The target was profilin from Nonomuraea.

Target sequence: MPNMQDILDRELMISATFDGAAIFNTAGELYAISPTRFRITPEEISTVISAYSDPSDVQANGFQVAGHKYDYSPHSDRTLKGRSRDHRPGPDQERAGVICVKSKQTVDDDQVIAIGRYRVGINPHRALMEVEHMVDGINQLAWFIPDPP

Starting binder sequence: SYEDFDEEDTRLYKELYILNKKVQRAALQYLKEKLGFSAEELYEYKKILKEEGHRWVDKTFEELRRERRARR

Modelled complex:
């Protein structure tokens, strides 16, 4: 299996889109992080994991990543988004945000969640595509379990 | 602005993004296999191609979106 830290660095952090990124498994264990000061607490990752099953709490209260607060925005079964509460952009700038993407189920329960944080002014649709594309690459490397009928 | 994407905008952006990734892969493969670029050289060119590709995707998307919305 390729090193998850190398994947994160090569695919996500190589450009200036993100100022922080991480990969966890769905049990909340850390596989990769960049930079090391982009610390995501066990409570923060647990909240993100839980939102995929039941978004009611994050819909009502938002969520935190690396100490910053975000308004929850659903996107798809595998992807959720956050728009920053803590930093308000100028009138023509996009809000800072966070993209969280969950991989497909694999053999041995090796599902991951990739998280990317982007600054004010970054195109949020590019941020979304970058994280989803990285996770699609991870899915292609993992052992396959067929989708249910 | 990026806040008013409709469903067609989202699909178009994704299509341009994916096309750009295919072009990047082909370019890097050519540099590696035909021109013999080192891993260090490929990394530096990947960074350049990614930055230029993001600009191309965003510029092309805005031009096509503007044209589509003007025809409505």
């Amino acid at each position: 299996m390729p090193n998850m830290q190398d994947i994160l660095d090569r695919e996500l952090m190589i450009s200036a889109t993100f100022d922080g990124a991480a990969i966890f498994n769905t049990a909340g264990e850390l596989y990769a992080i960049s930079p090391t000061r982009f610390r995501i607490t066990p409570e923060e990752i647990s909240t993100v994991i839980s939102a995929y099953s039941d978004p009611s709490d994050v819909q009502a209260n938002g969520f935190q990543v690396a100490g910053h607060k975000y308004d929850y925005s659903p996107h798809s079964d595998r992807t959720l988004k956050g728009r920053s509460r803590d930093h308000r952009p100028g009138p023509d700038q996009e809000r800072a945000g966070v993209i969280c993407v969950k991989s497909k189920q694999t053999v041995d329960d090796d599902q991951v969640i990739a998280i990317g944080r982007y600054r004010v002014g970054i195109n949020p649709h590019r941020a979304l595509m970058e994280v989803e594309h990285m996770v699609d690459g991870i899915n292609q490397l993992a052992w396959f379990i067929p989708d249910p009928p | 602005s990026y806040e008013d994407f409709d469903e067609e905008d989202t699909r178009l952006y994704k299509e341009l993004y994916i096309l750009n990734k295919k072009v990047q892969r082909a370019a890097l493969q050519y540099l590696k296999e035909k021109l013999g670029f080192s891993a260090e050289e490929l990394y530096e060119y990947k960074k350049i191609l990614k930055e230029e590709g993001h600009r191309w995707v965003d510029k092309t998307f805005e031009e096509l979106r503007r044209e589509r919305r003007a025809r409505r």

Every structure and binding outcome described here was predicted by computation, and none was measured.

The first candidate, Lys14→Arg + Tyr30→Phe, left predicted binding essentially unchanged. In the binder's first helix, Arg14 lay against target Met129 as lysine had, and position 30 made no lasting contact with either ring. Binder Glu3 picked up a salt bridge to target Arg83, but the starting design remained the running best.

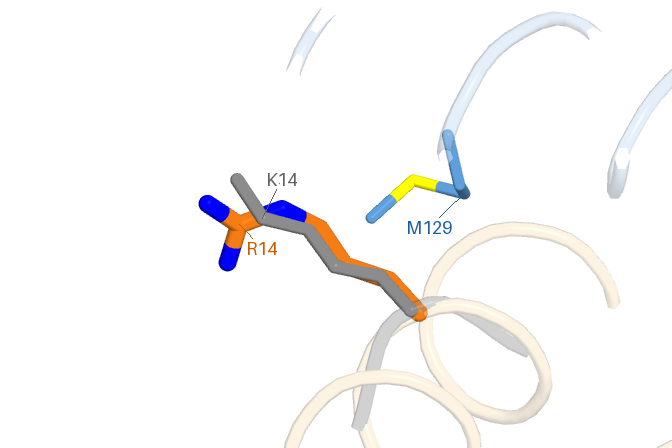
Lys14→Arg beside target Met129, with the old side chain gray, the new one orange and target residues blue, as in all close-ups. The close-ups each come from a single predicted structure, whose polar contacts are dashed; a bond that most other predictions lack is treated as absent in the text.

Asp58→Pro caused a large predicted loss. The aspartate, in the binder's second helix, had formed a hydrogen bond with target Asn123 and a salt bridge with Arg126, whereas the variant could not be placed reliably on the target. Proline offers neither interaction and may also have distorted the helix.

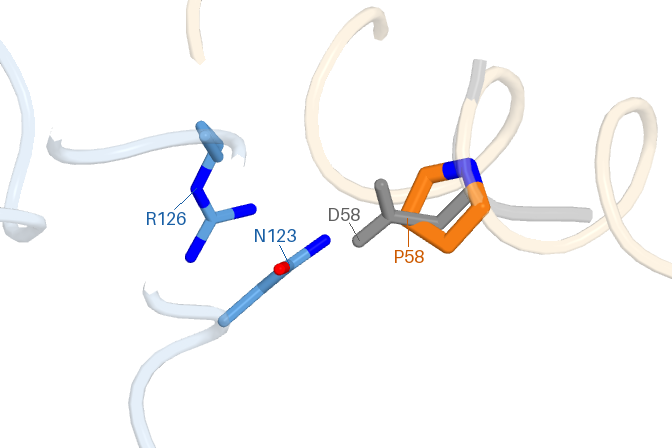
Asp58→Pro, overlaid on the earlier pose, with target Asn123 and Arg126.

His54→Leu gave a predicted gain and became the running best. The histidine, also in the second helix, had rested on target Arg126, and leucine reached Glu130 as well, probably fitting better against the aliphatic stems of these charged residues. In the binder's N-terminal loop, Phe5 extended its contacts from target His125 to Lys81, Pro124 and Leu128. Hydrogen bonds from the binder's Tyr2 backbone to His125 and from its Tyr13 to Asn123 were lost, as was an unfavorable approach of binder Glu3 to target Glu94.

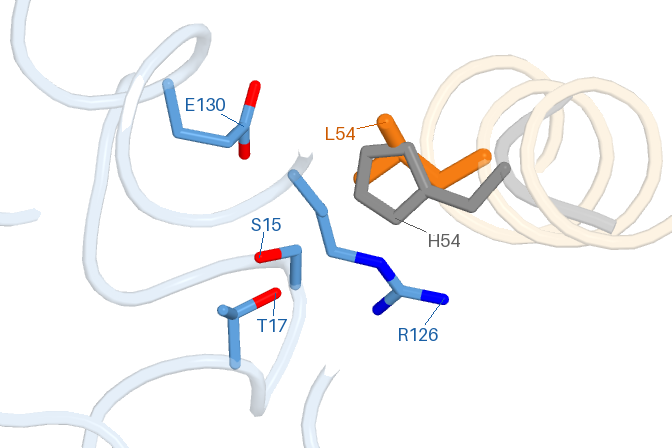
His54→Leu with target Ser15, Thr17, Arg126 and Glu130.

A predicted gain followed from Glu3→Asp + Ala39→Pro, and both changes were carried forward. The shorter loop residue still lay against target Arg83, but gave up a salt bridge to Arg95 and moved its backbone hydrogen bond from Arg83 to Ser73. Position 39, in the second helix, made no steady contact before or after. The contacts did not explain the gain, and neither change could be credited alone.

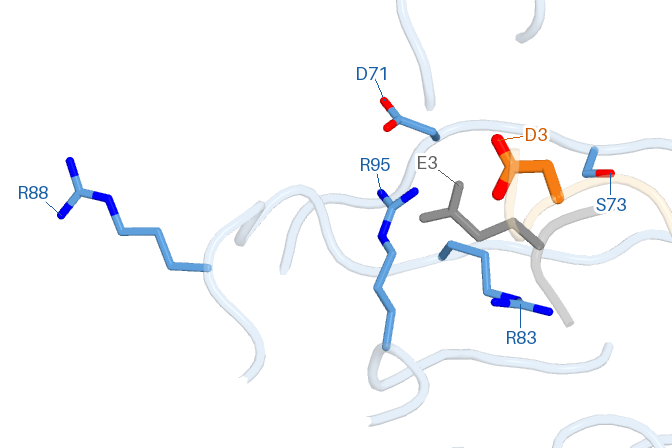
Glu3→Asp with target Asp71, Ser73, Arg83, Arg88 and Arg95.

Thr10→Val made no appreciable predicted difference and was not kept. Both of these similarly sized side chains only grazed target His75 and His125 from the first helix, although binder Asp3 lost its packing against target Arg83.

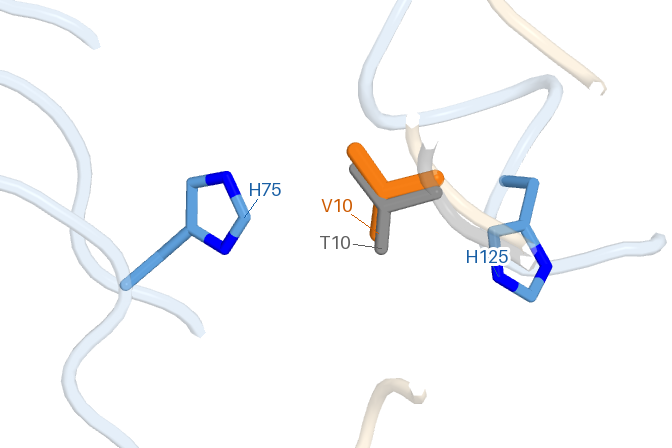
Thr10→Val with target His75 and His125.

With Arg55→Tyr + Phe61→Asn, the predicted loss was large, and no dependable binding mode emerged. In the second helix, Arg55 had only brushed target Arg126, while Phe61 had leaned on His125. Replacing that ring with a small amide was a plausible cause, but the two effects were not separated.

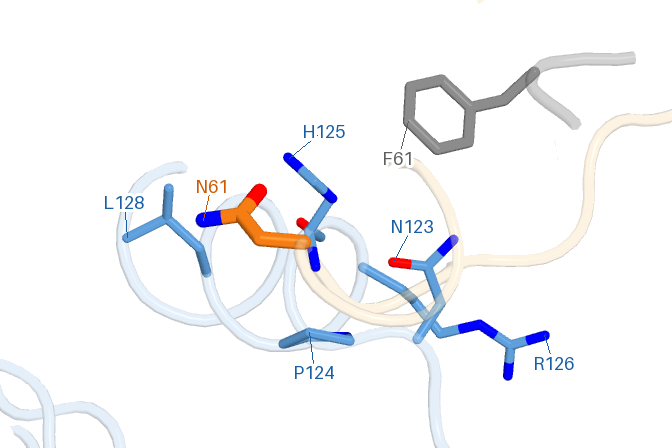
Phe61→Asn, overlaid on the earlier pose, with target Asn123, Pro124, His125, Arg126 and Leu128.

Tyr13→His produced a large predicted loss. From the first helix, the tyrosine had covered target His125, Arg126 and Met129, and without it the binder's placement became uncertain. The smaller, more polar imidazole probably could not fill this site on the target helix.

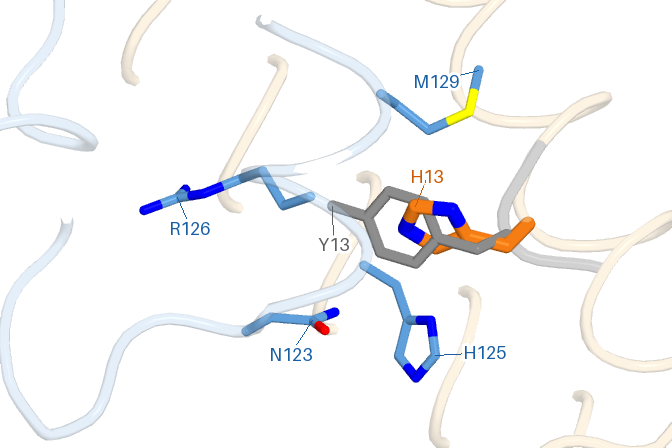
Tyr13→His with target Asn123, His125, Arg126 and Met129.

Lys50→Val yielded a predicted gain and was taken into the running best. The lysine, in the second helix, had made a hydrogen bond to the backbone of target Glu11 and a salt bridge with Glu130, besides lying against Ile14 and Ser15. Valine kept only the packing on Ile14 and Ser15. The polar bonds may not have repaid the cost of desolvating and immobilizing a long, charged side chain.

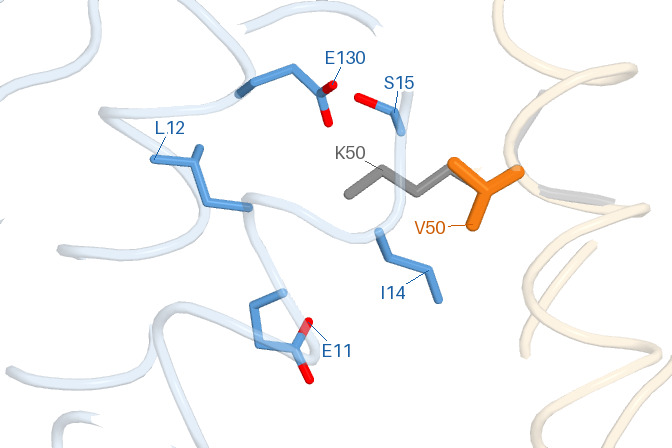
Lys50→Val with target Glu11, Leu12, Ile14, Ser15 and Glu130.

Tested again on this new background, Thr10→Val gave a predicted loss. Valine grazed only target His125, where threonine had also reached His75. Binder Tyr13 regained its hydrogen bond to target Asn123, but binder Phe5 withdrew from target Lys81, Pro124 and Leu128. Given the earlier neutral result, the loss more likely reflected this loop rearrangement than a need for threonine itself.

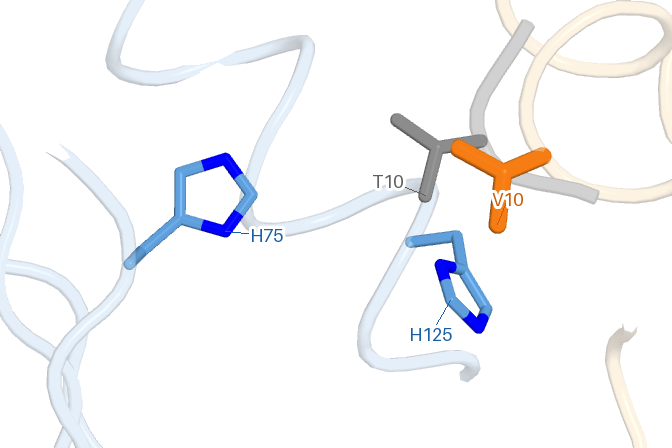
Thr10→Val beside target His75 and His125.

Predicted binding held level with Asp3→Glu, and the running best stood. The aspartate had rested on target Arg83 while lying near the like charge of Glu94, whereas glutamate only skimmed Arg83. Binder Arg25 also came to touch target Trp143. On this background, the length of the acid at position 3 seemed unimportant.

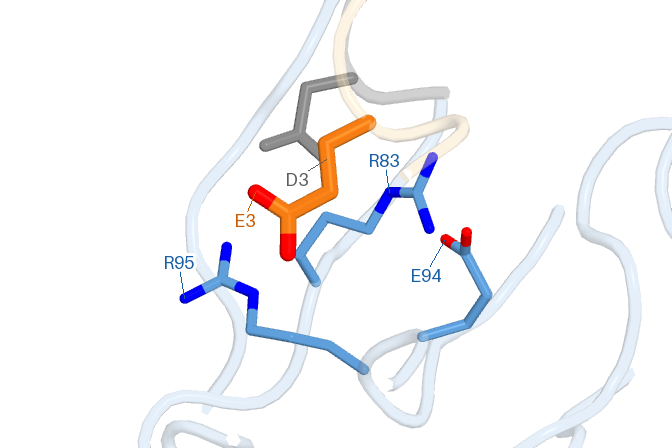
Asp3→Glu with target Arg83, Glu94 and Arg95.

Phe5→Met + Lys46→Glu led to a large predicted loss. Methionine kept target His125 but not the ring's contacts with Lys81, Pro124 and Leu128. In the second helix, Lys46 had bonded to the backbone of target Arg10 and paired with Glu11; glutamate paired with Arg10 instead and still touched Ile14. The binder shifted, its Tyr13 and Asp58 gaining hydrogen bonds to target Asn123 while its Tyr17 and Leu54 lost their hydrogen bond and packing, respectively, with target Glu130. Either change could have been responsible.

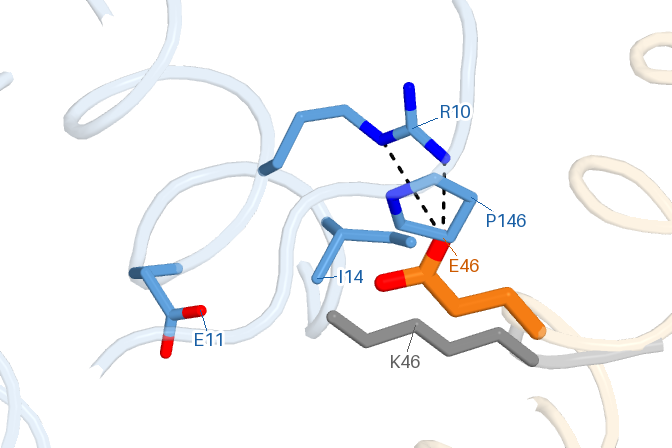
Lys46→Glu with target Arg10, Glu11, Ile14 and Pro146.

The candidate Tyr13→Arg + Phe61→Arg suffered a large predicted loss and had no well-defined position on the target. Both rings had lain against target His125, and Tyr13 also against Arg126 and Met129. Flexible cations probably made poor substitutes for flat rings, especially near the positive charge of Arg126.

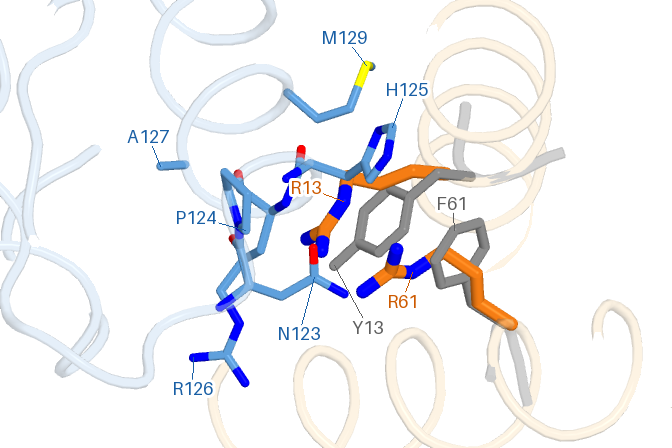
Tyr13→Arg + Phe61→Arg, overlaid on the earlier pose, with target Asn123, Pro124, His125, Arg126, Ala127 and Met129.

Glu51→Tyr brought neither a predicted gain nor a loss and was set aside. This second-helix position did not engage the target with either residue. Nearby, binder Val50 lost contact with target Ile14, and binder Leu54 with target Glu130, at no evident cost.

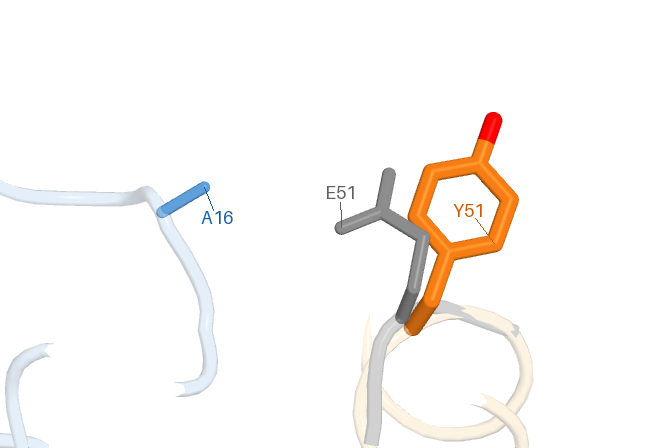
Glu51→Tyr with target Ala16.

For Asp3→Glu + Arg25→Gln, the prediction matched the running best, which was retained. Position 3 left both target Arg83 and the like-charged Glu94, perhaps with offsetting effects. Position 25, in the first helix, had no persistent contact in either form.

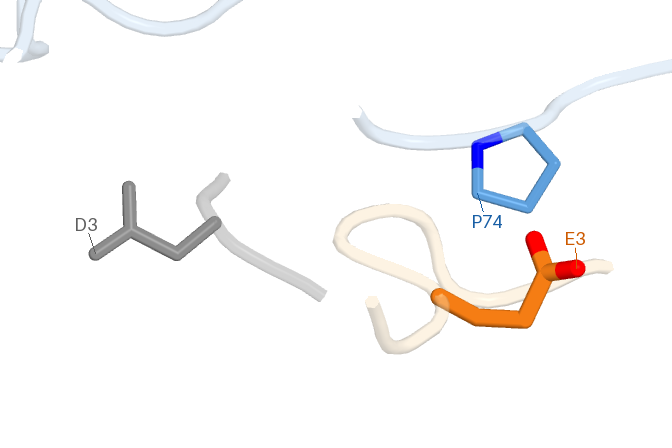
Asp3→Glu with target Pro74, the old binder overlaid on the new pose.

Glu7→Pro + Lys14→Arg was neutral in the predictions and was not adopted. Position 7, early in the first helix where proline is more easily accommodated, stayed clear of the target. Arg14 again reproduced the lysine's contact with target Met129, suggesting that either long side chain would serve.

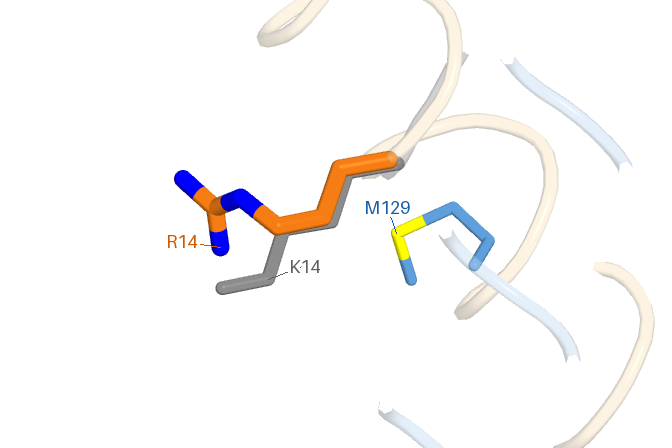
Lys14→Arg with target Met129.

A large predicted loss came with Lys21→Pro + Leu54→His. Pro21 still touched target His133, and His54 still touched Arg126 and Glu130. However, binder Tyr17 lost its hydrogen bond to target Glu130, and binder Val50 slipped off target Ile14. Restoring histidine undid an earlier gain, and a proline within the first helix may have added strain, although their shares were unresolved.

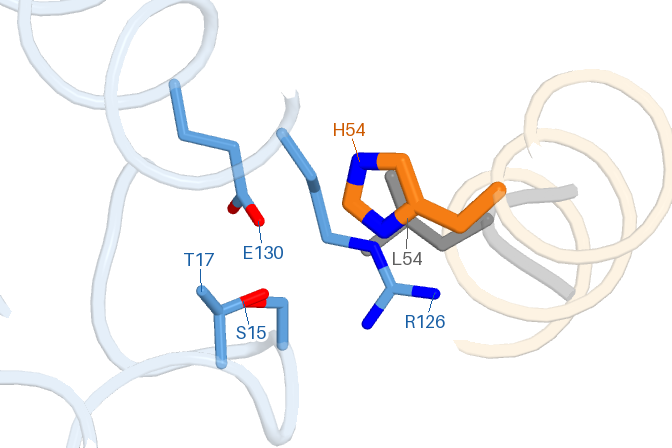
Leu54→His with target Ser15, Thr17, Arg126 and Glu130.

Tyr17→Glu resulted in a large predicted loss. This first-helix tyrosine had spanned target Met129, Glu130 and His133 and formed a hydrogen bond with Glu130. The variant yielded no trustworthy complex, probably because glutamate both removed the broad ring and brought a negative charge toward Glu130.

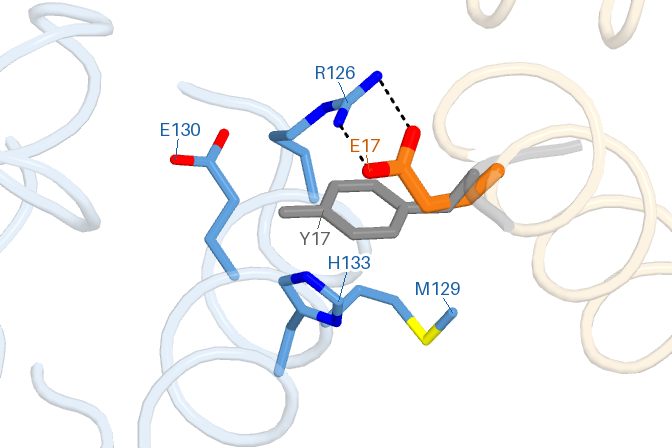
Tyr17→Glu with target Arg126, Met129, Glu130 and His133.

Asp58→Lys gave a predicted loss. The salt bridge to target Arg126 disappeared, lysine found no other partner, and binder Phe5 lost its contacts with target Lys81, Pro124 and Leu128. Together with the proline result, this suggested that an acid opposite Arg126 helped to hold the binder in place.

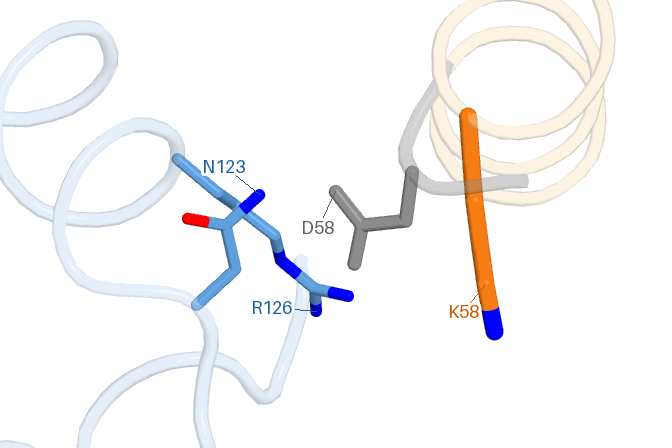
Asp58→Lys with target Asn123 and Arg126.

Phe5→Gln + Phe61→Arg incurred a large predicted loss. Gln5 kept none of the ring's contacts with target Lys81, Pro124, His125 and Leu128, and Arg61 scarcely reached His125. Binder Tyr17 also lost its hydrogen bond to target Glu130. Removing aromatic cover around His125 was the likely cause, although neither phenylalanine was ever changed alone.

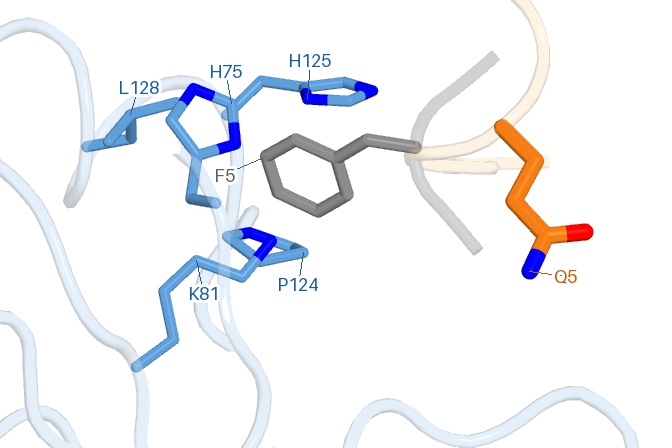
Phe5→Gln with target His75, Lys81, Pro124, His125 and Leu128.

The best design overall carried Glu3→Asp + Ala39→Pro + Lys50→Val + His54→Leu. It showed a large predicted gain over the starting design, and its interface was modelled with confidence.

Final binder sequence: SYDDFDEEDTRLYKELYILNKKVQRAALQYLKEKLGFSPEELYEYKKILVEEGLRWVDKTFEELRRERRARR

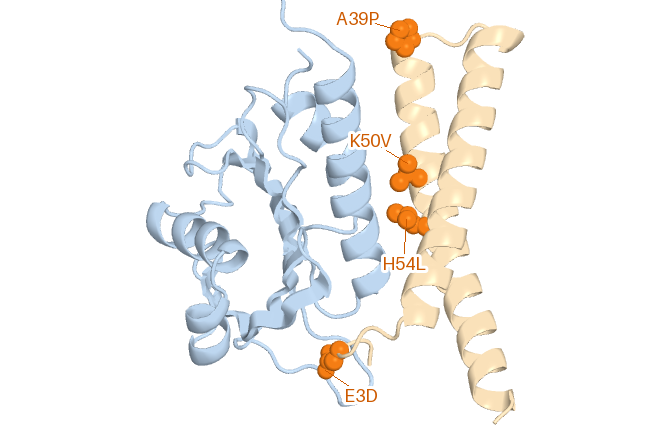
The final complex, with the target pale blue, the binder pale orange and side chains that differ from the start as orange spheres.

Overall, the predictions favored a binder that covered the target helix from Pro124 to His133 with aromatic rings. The clearest cases were binder Tyr13, over target His125, Arg126 and Met129, and binder Tyr17, over Met129, Glu130 and His133 with a hydrogen bond to Glu130. Binder Phe5 and Phe61 around target His125 also appeared important, though only from paired changes. The predictions further favored an acid at binder position 58 opposite target Arg126, leucine at 54 against Arg126 and Glu130, and a compact nonpolar residue at 50 against Ile14 and Ser15.

Binder Tyr2, at target Glu94 and Asn123 to His125, and binder Tyr43, Lys46 and Lys47, around target Ile14, also lined the interface, but their individual value was untested. The substitutions tried at binder positions 7, 14, 25, 30 and 51 were tolerated, as was either acid at 3. The predictions argued against smaller, polar or charged replacements for the interface rings, a positive charge at position 58, and proline within the helices where they met the target.